The target was a STAS domain-containing protein.

Target sequence: MASNFQISSIKKNHNLHLRLYGDFDVTSAQELINTLLTHGAGYCDIFIDTNNLEAIHPFGRDTLQMNLNNFKKQLNNLFFIGTNKHKIAPN

Starting nanobody, numbered sequentially along the chain: QLQLVESGGGLVQPGGSLRLSCEASGFTVSSNVMAWYRQAPGKQRELVAFISSEDYLAYADSVKGRFTISRDNAKNTVYLQMNSLRPEDTAIYYCAKPEPSWGLSGEAYWGKGTPVTVSS

In silico complex, binder last:
């Protein structure tokens, strides 16, 4: 588990802004997936803000990719934004 | 065809202000997420600010309180008001239309950029 990983959430109207901090590994990705699938329904736009990520490990993106169909089924709009978005966003 | 044209960049002294404009064509800014990114020499492009279609605004920590994103729907234009500029704000500023991360398109449409230099 990446002990320095944190998700900071800002909820306003129909927007959910999740700021990611720390290292991004498989367990970080699992925490993000749980947050999205447990709390993300009901928001129009969800922003995954990658600006504050530090180390990004190879399997984190793969873990998110395995959930792409679940994201499409349960969430309205999901945006990966920020400096590191291409390192973690699913295809 | 989608186009984004930035303007308003230039040379400014520390503590000064600039207002960047991004005129969009081929789509409506009011119905889309719009963002400003910047890229300093030798650095990766970083998100500065974004505005959602429902007027949720967010900023990078490094610019909070100094920069304001807004839009004028009648002119189909997005703005970045930059106050209290610092030398570390020196960069090429890009307007972007991010796309949702579905399917094959995880990219944004980008403008050509407008350079901003903060120097005495």
């Amino acid at each position: 588990m990446a002990s320095n990983f944190q998700i900071s959430s800002i909820k306003k109207n129909h927007n959910l802004h999740l700021r990611l901090y720390g290292d991004f590994d498989v367990t970080s990705a699992q925490e993000l997936i749980n947050t999205l699938l447990t709390h993300g329904a009901g928001y129009c736009d969800i922003f995954i803000d990658t600006n504050n990520l530090e180390a990004i490990h190879p399997f984190g993106r793969d873990t998110l990719q395995m959930n792409l169909n679940n994201f499409k089924k349960q969430l309205n709009n999901l945006f990966f934004i920020g400096t590191n978005k291409h390192k973690i966003a699913p295809n | 065809q989608l186009q984004l044209v930035e303007s308003g960049g230039g040379l400014v002294q520390p503590g000064g202000s600039l207002r960047l404009s991004c005129e969009a064509s081929g789509f409506t800014v009011s119905s889309n997420v719009m963002a400003w990114y910047r890229q300093a020499p030798g650095k990766q492009r970083e998100l500065v600010a974004f505005i959602s279609s429902e007027d949720y605004l967010a900023y990078a920590d490094s610019v909070k309180g100094r920069f304001t994103i807004s839009r004028d729907n009648a002119k189909n234009t997005v703005y970045l008001q930059m106050n209290s500029l610092r030398p570390e704000d020196t960069a090429i500023y890009y307007c972007a239309k991010p796309e949702p991360s579905w399917g094959l398109s995880g990219e944004a449409y980008w403008g050509k950029g407008t350079p901003v230099t903060v120097s005495s």

All structures and binding changes described here were computed predictions, not experimental observations.

The first candidate had methionine in place of Phe50, tyrosine in place of Ser52 and threonine in place of Trp102. In CDR2, Phe50 had touched target His17, Phe47 and Ile81, and Ser52 had hydrogen-bonded to target Asn15. In CDR3, Trp102 had rested against target Leu68, Phe71, Lys72, Asn77 and Leu78. Predicted affinity went down relative to the starting design. No reliable complex emerged; losing the large indole ring may have mattered, but the three effects could not be separated.

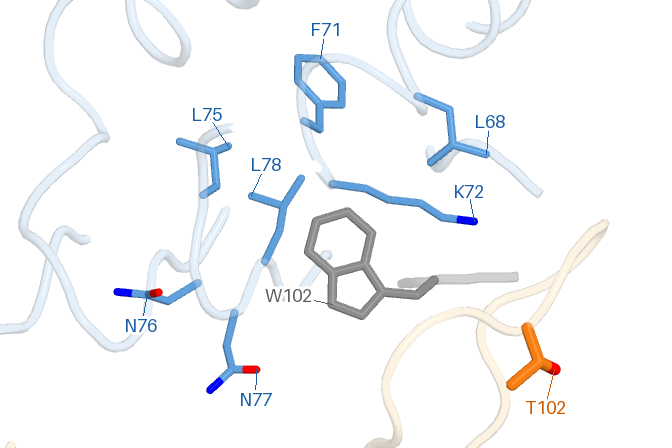
Threonine (orange) in place of Trp102 (gray), overlaid on the earlier pose, with target residues including Leu68, Phe71 and Leu78 in blue. Here and below, any dashes link polar atoms that lie close in one sampled model; the text counts only contacts that most of the models share.

The next candidate put serine in place of Gly103, a CDR3 residue that had only grazed target Asn91. Following this mutation, the nanobody was predicted to bind far more strongly, and it became the running best. Ser103 made no lasting contact, but binder Glu54 and Ser101 gained hydrogen bonds to the backbones of target His14 and Leu78, respectively. Replacing a flexible glycine may have steadied the loop.

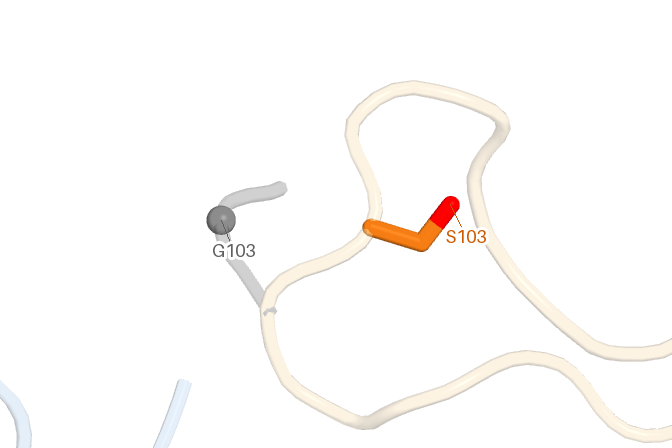
Serine in place of Gly103, with the old binder overlaid on the new pose and no target residue near enough to draw.

Tryptophan was then tried in place of Tyr56, which had lain against target Ile10, Lys12, Asn15 and His17 and hydrogen-bonded to that histidine. Given this CDR2 mutation, the binder was expected to bind far worse than the running best. It could not be placed with confidence, perhaps because the site suited tyrosine's smaller ring and hydroxyl.

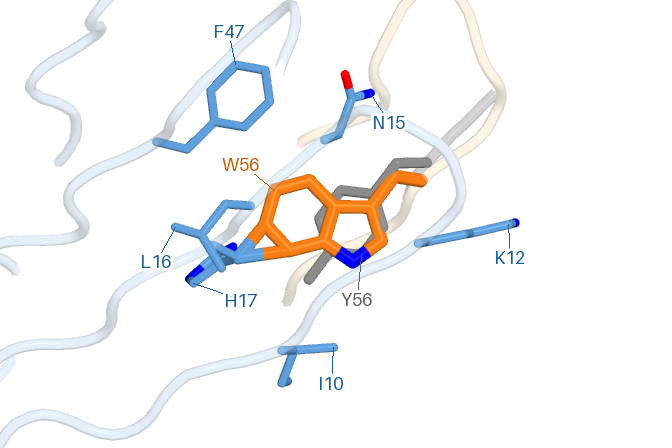
Tryptophan in place of Tyr56, beside target Ile10, Lys12, Asn15 and His17.

Another candidate combined serine in place of Glu54, asparagine in place of Ala58 and aspartate in place of Glu107. Glu54 had hydrogen-bonded to target His14 and Asn15, Ala58 had brushed target His17, and Glu107 had lacked a stable partner. Predicted affinity fell. Ser54 bonded to target Asn15 and the Asn13 backbone, while Asn58 and Asp107 made only marginal contact. The loss of a salt bridge between binder Asp61 and target Arg19 may have contributed.

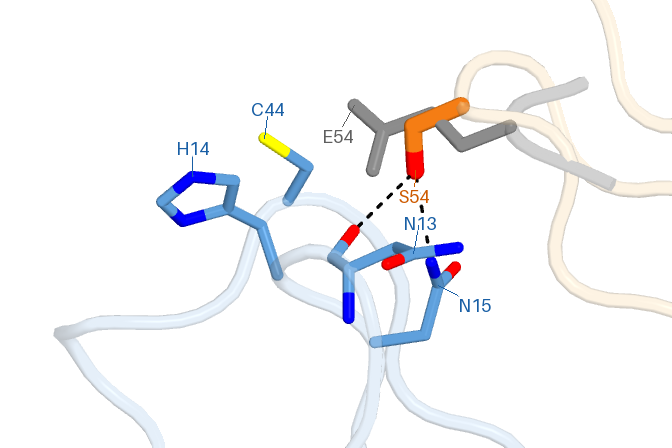
Serine in place of Glu54, near target Asn13, His14, Asn15 and Cys44.

In CDR3, leucine in place of Pro98 came with alanine in place of Ser101 and aspartate in place of the unengaged Glu107. Pro98 had touched target Phe79, while Ser101 had hydrogen-bonded to the target's Leu78 backbone and touched its Phe80. Following these mutations, modelled binding was far stronger, and all three entered the running best. Leu98 stayed on target Phe79, Ala101 kept the backbone pairing and packed against target Leu78 and Phe80, and Asp107 formed a salt bridge with target Lys85. A better nonpolar fit and the charge pair were plausible reasons, though no single mutation could be credited.

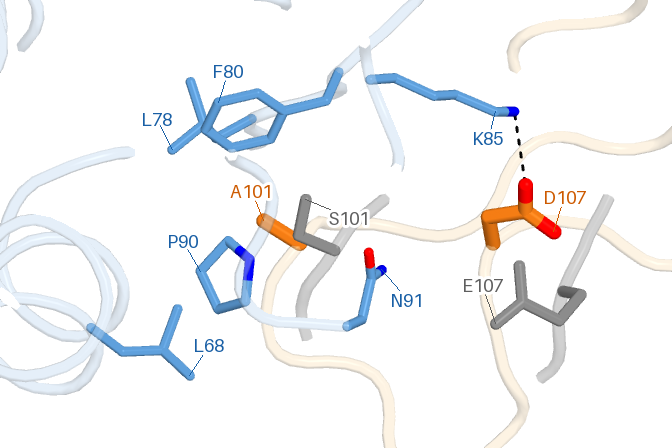
Alanine in place of Ser101 and aspartate in place of Glu107, with target Leu78, Phe80 and Lys85.

Next came threonine in place of Glu54, which by then leaned on target Asn13 and Cys44. Given threonine, the binder was expected to bind better, and this candidate became the running best. Thr54 still touched target Cys44 and hydrogen-bonded to target Asn15 and the Asn13 backbone; binder Asp55 also bonded to Asn13 through its own backbone. Threonine probably suited these target loops by offering both a hydroxyl and a methyl group.

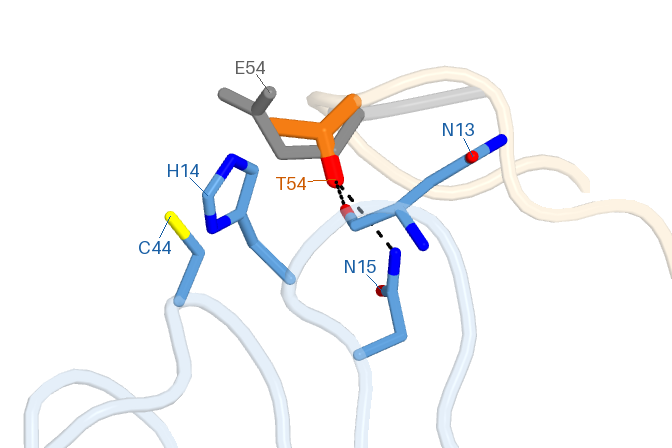
Threonine in place of Glu54, among target Asn13, His14, Asn15 and Cys44.

A further candidate carried leucine in place of Ser53, asparagine in place of Ala58 and tyrosine in place of Trp102. Ser53 had hydrogen-bonded to target Asp45, Ala58 had skimmed target His17, and Trp102 had covered a patch running from target Leu68 to Leu78. Predicted affinity dropped sharply. Leu53 could not keep the hydrogen bond, and Tyr102 instead met target Leu68, Pro90 and the Gln65 backbone, leaving most of the patch. Either loss could have been costly.

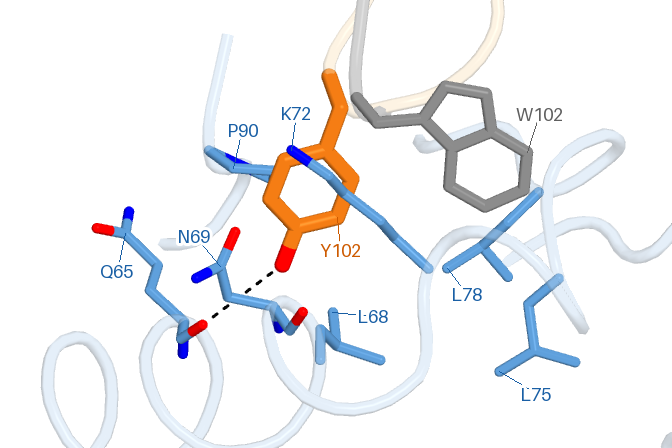
Tyrosine in place of Trp102, with target Gln65, Leu68, Leu78 and Pro90.

Serine in place of Thr54 was combined with serine in place of Ala101 and threonine in place of Ser103. Thr54 had engaged target Asn13, Asn15 and Cys44, Ala101 had touched target Leu78 and Phe80, and Ser103 had lacked a lasting partner. Following these mutations, computed binding was much weaker. Ser54 kept only the bond to target Asn15, Ser101 exchanged packing on target Leu78 for hydrogen bonds, and Thr103 stayed free. The methyl group at 54 and a nonpolar side chain at 101 may both have been missed.

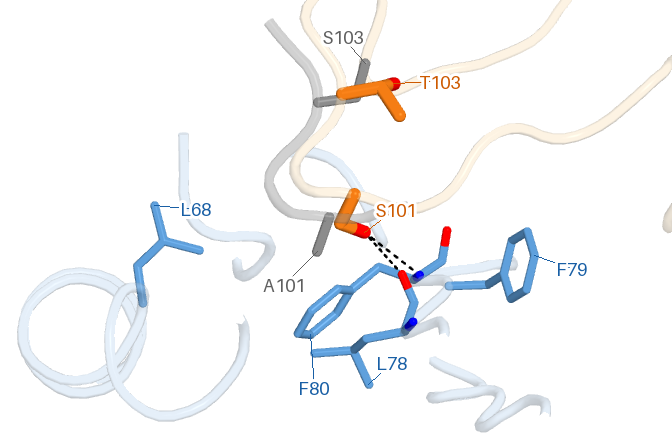
Serine in place of Ala101 and threonine in place of Ser103, with target Leu68, Leu78, Phe79 and Phe80.

Tryptophan then went in place of Pro100, which had sat against target Phe79. With this mutation, the binder was expected to bind much worse. Trp100 reached target Asn76 as well as Phe79, but binder Ser53 and Asp55 lost their hydrogen bonds to the target. The bulky ring, or the loss of proline's rigidity, may have shifted how the nanobody sat.

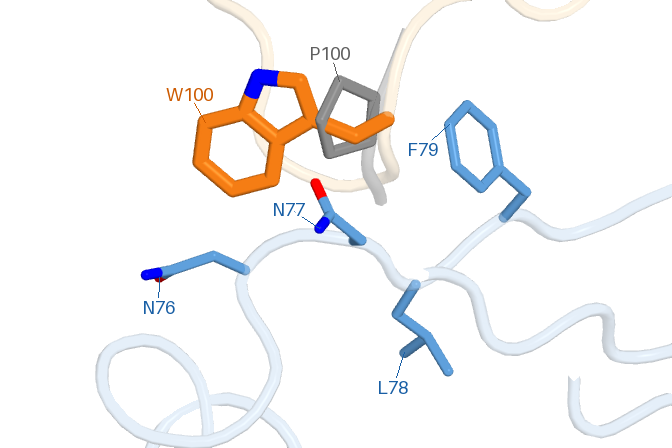
Tryptophan in place of Pro100, beside target Asn76, Asn77, Leu78 and Phe79.

Tyrosine in place of Trp102 was also tried alone. The tryptophan had contacted target Leu68, Phe71, Lys72 and Leu75 through Leu78. Predicted affinity fell steeply. Tyr102 hydrogen-bonded to the target's Leu68 backbone but packed only against its Leu68 and Leu75, suggesting that a new polar bond could not replace the indole's broad coverage.

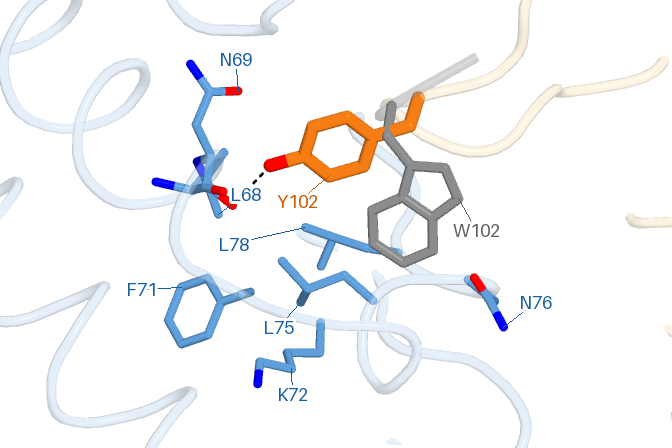
Tyrosine in place of Trp102, with target Leu68, Phe71, Lys72 and Leu75.

The following candidate had arginine in place of Phe50, tryptophan in place of Glu99 and phenylalanine in place of Pro100. Phe50 had rested on target Phe47 and Ile81, Glu99 had grazed target Leu78 and Phe79, and Pro100 had touched that same Phe79. After these mutations, the nanobody was predicted to bind far more weakly. No dependable pose was obtained; a charge on a hydrophobic surface and crowding in CDR3 were both possible causes.

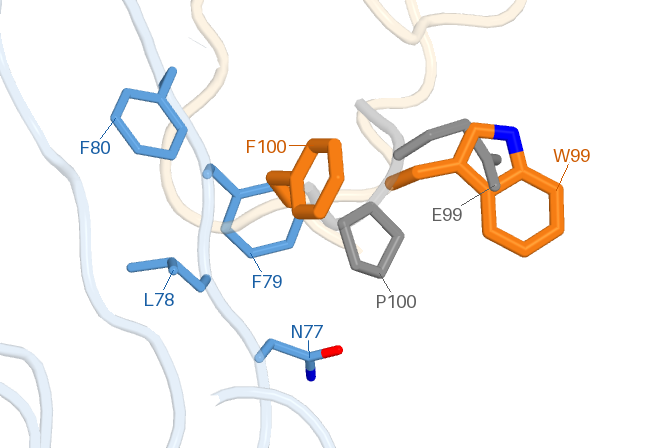
Phenylalanine in place of Pro100 and tryptophan in place of Glu99, overlaid on the earlier pose beside target Asn77 through Phe80.

In CDR2, alanine in place of Ser53 came with aspartate in place of Thr54 and isoleucine in place of Leu57. Ser53 had hydrogen-bonded to target Asp45, Thr54 had engaged target Asn13, Asn15 and Cys44, and Leu57 had made no persistent contact. Given these mutations, the binder was expected to bind worse. Ala53 lost the hydrogen bond, Asp54 bonded only to the target's His14 backbone, and Ile57 remained unengaged. A thinner hydrogen-bond network was a likely cause.

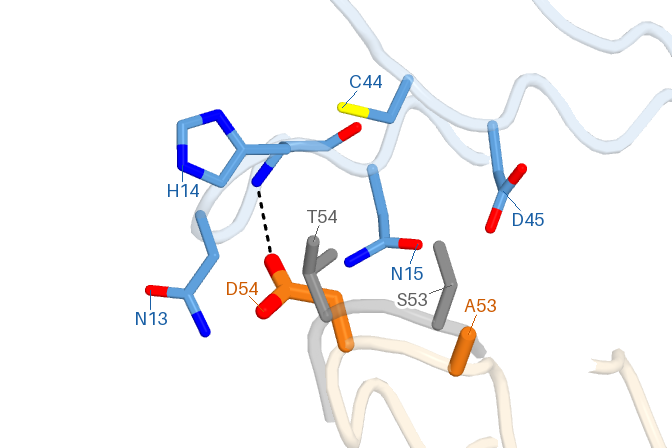
Aspartate in place of Thr54 and alanine in place of Ser53, with target Asn13, His14, Asn15, Cys44 and Asp45.

Leucine was put in place of Ser52, which had hydrogen-bonded to target Asn15 and touched target Phe47. Predicted affinity was far lower. The nanobody's placement was uncertain, but a larger side chain with no hydroxyl probably fitted this spot poorly.

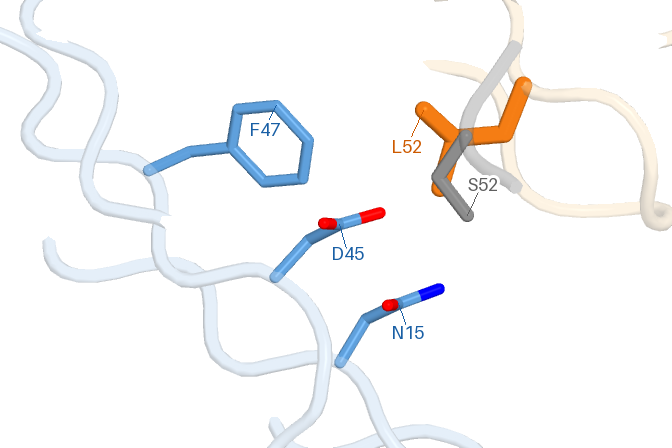
Leucine in place of Ser52, beside target Asn15, Asp45 and Phe47.

Another candidate had aspartate in place of Ser52, serine in place of Leu98 and methionine in place of Ala101. Ser52 had met target Asn15 and Phe47, Leu98 had rested on target Phe79, and Ala101 had lain against target Leu78 and Phe80. Following these mutations, modelled binding was much weaker. Without a trustworthy complex, contacts could not explain the result; added charge, lost nonpolar surface or extra bulk might each have hurt.

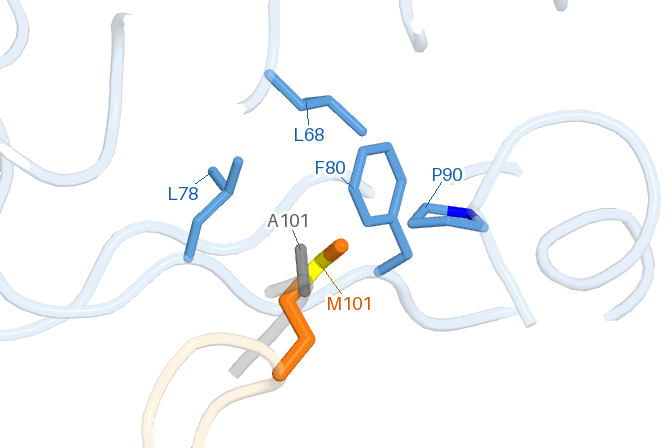
Methionine in place of Ala101, with target Leu68, Leu78, Phe80 and Pro90.

Histidine was tried in place of Pro100, which had leaned on target Phe79. Given histidine, the binder was expected to bind far worse. No reliable arrangement was found. As with tryptophan and phenylalanine here, a larger ring may have crowded the target strand or cost the loop its proline-set shape.

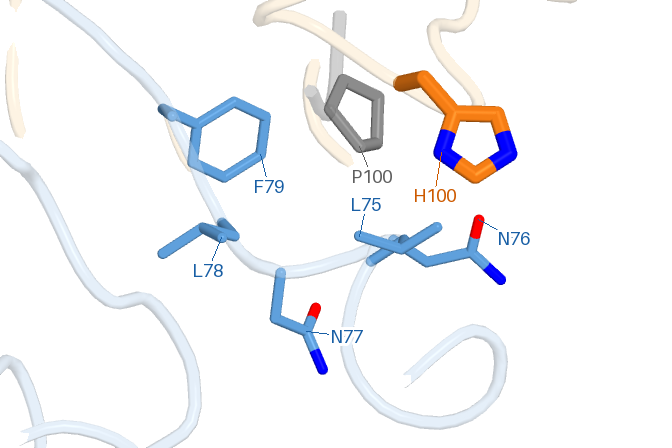
Histidine in place of Pro100, beside target Leu75 through Phe79.

Tryptophan went in place of Ala101, which had paired with the target's Leu78 backbone and touched its Leu78 and Phe80. Predicted affinity dropped sharply. Trp101 kept those contacts and reached target Leu68, Lys72 and Pro90, but binder Trp102 lost target Leu68, and binder Ser53 and Thr54 lost target Asp45 and Cys44, respectively. The added ring probably competed with its neighbour and unsettled CDR2.

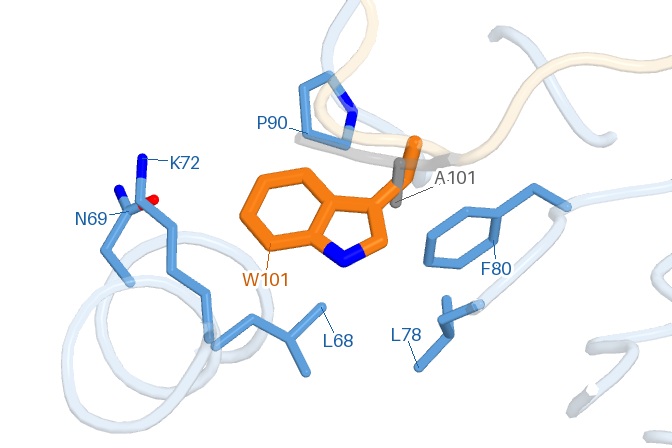
Tryptophan in place of Ala101, with target Leu68, Lys72, Leu78, Phe80 and Pro90.

The best design overall was the candidate that added Thr54 to the earlier Leu98, Ala101, Ser103 and Asp107. It was predicted to bind far better than the start, with a confidently modelled interface.

Final sequence: QLQLVESGGGLVQPGGSLRLSCEASGFTVSSNVMAWYRQAPGKQRELVAFISSTDYLAYADSVKGRFTISRDNAKNTVYLQMNSLRPEDTAIYYCAKLEPAWSLSGDAYWGKGTPVTVSS

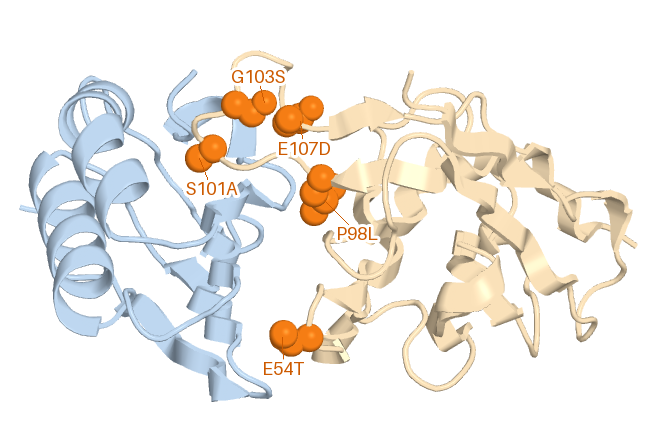
The whole final complex, with the target in pale blue, the binder in pale orange and side chains that differ from the start as orange spheres.

In CDR3, the predictions favored tryptophan at 102 across the patch around target Leu68, Phe71 and Leu78, and a small nonpolar alanine at 101 paired with the target's Leu78 backbone. They also favored proline at 100 on target Phe79, and serine over glycine at 103. Leucine at 98 and aspartate at 107, facing target Phe79 and Lys85, were supported only as a group with Ala101.

In CDR2, they favored small hydroxyl side chains, Ser52, Ser53 and Thr54, for hydrogen bonds to target Asn13, Asn15 and Asp45. These were flanked by binder Phe50 on target Phe47 and Ile81, and binder Tyr56 along target Ile10 to His17. The changes to avoid, by these predictions, were added bulk at 52, 56, 100 or 101 and a smaller side chain at 102.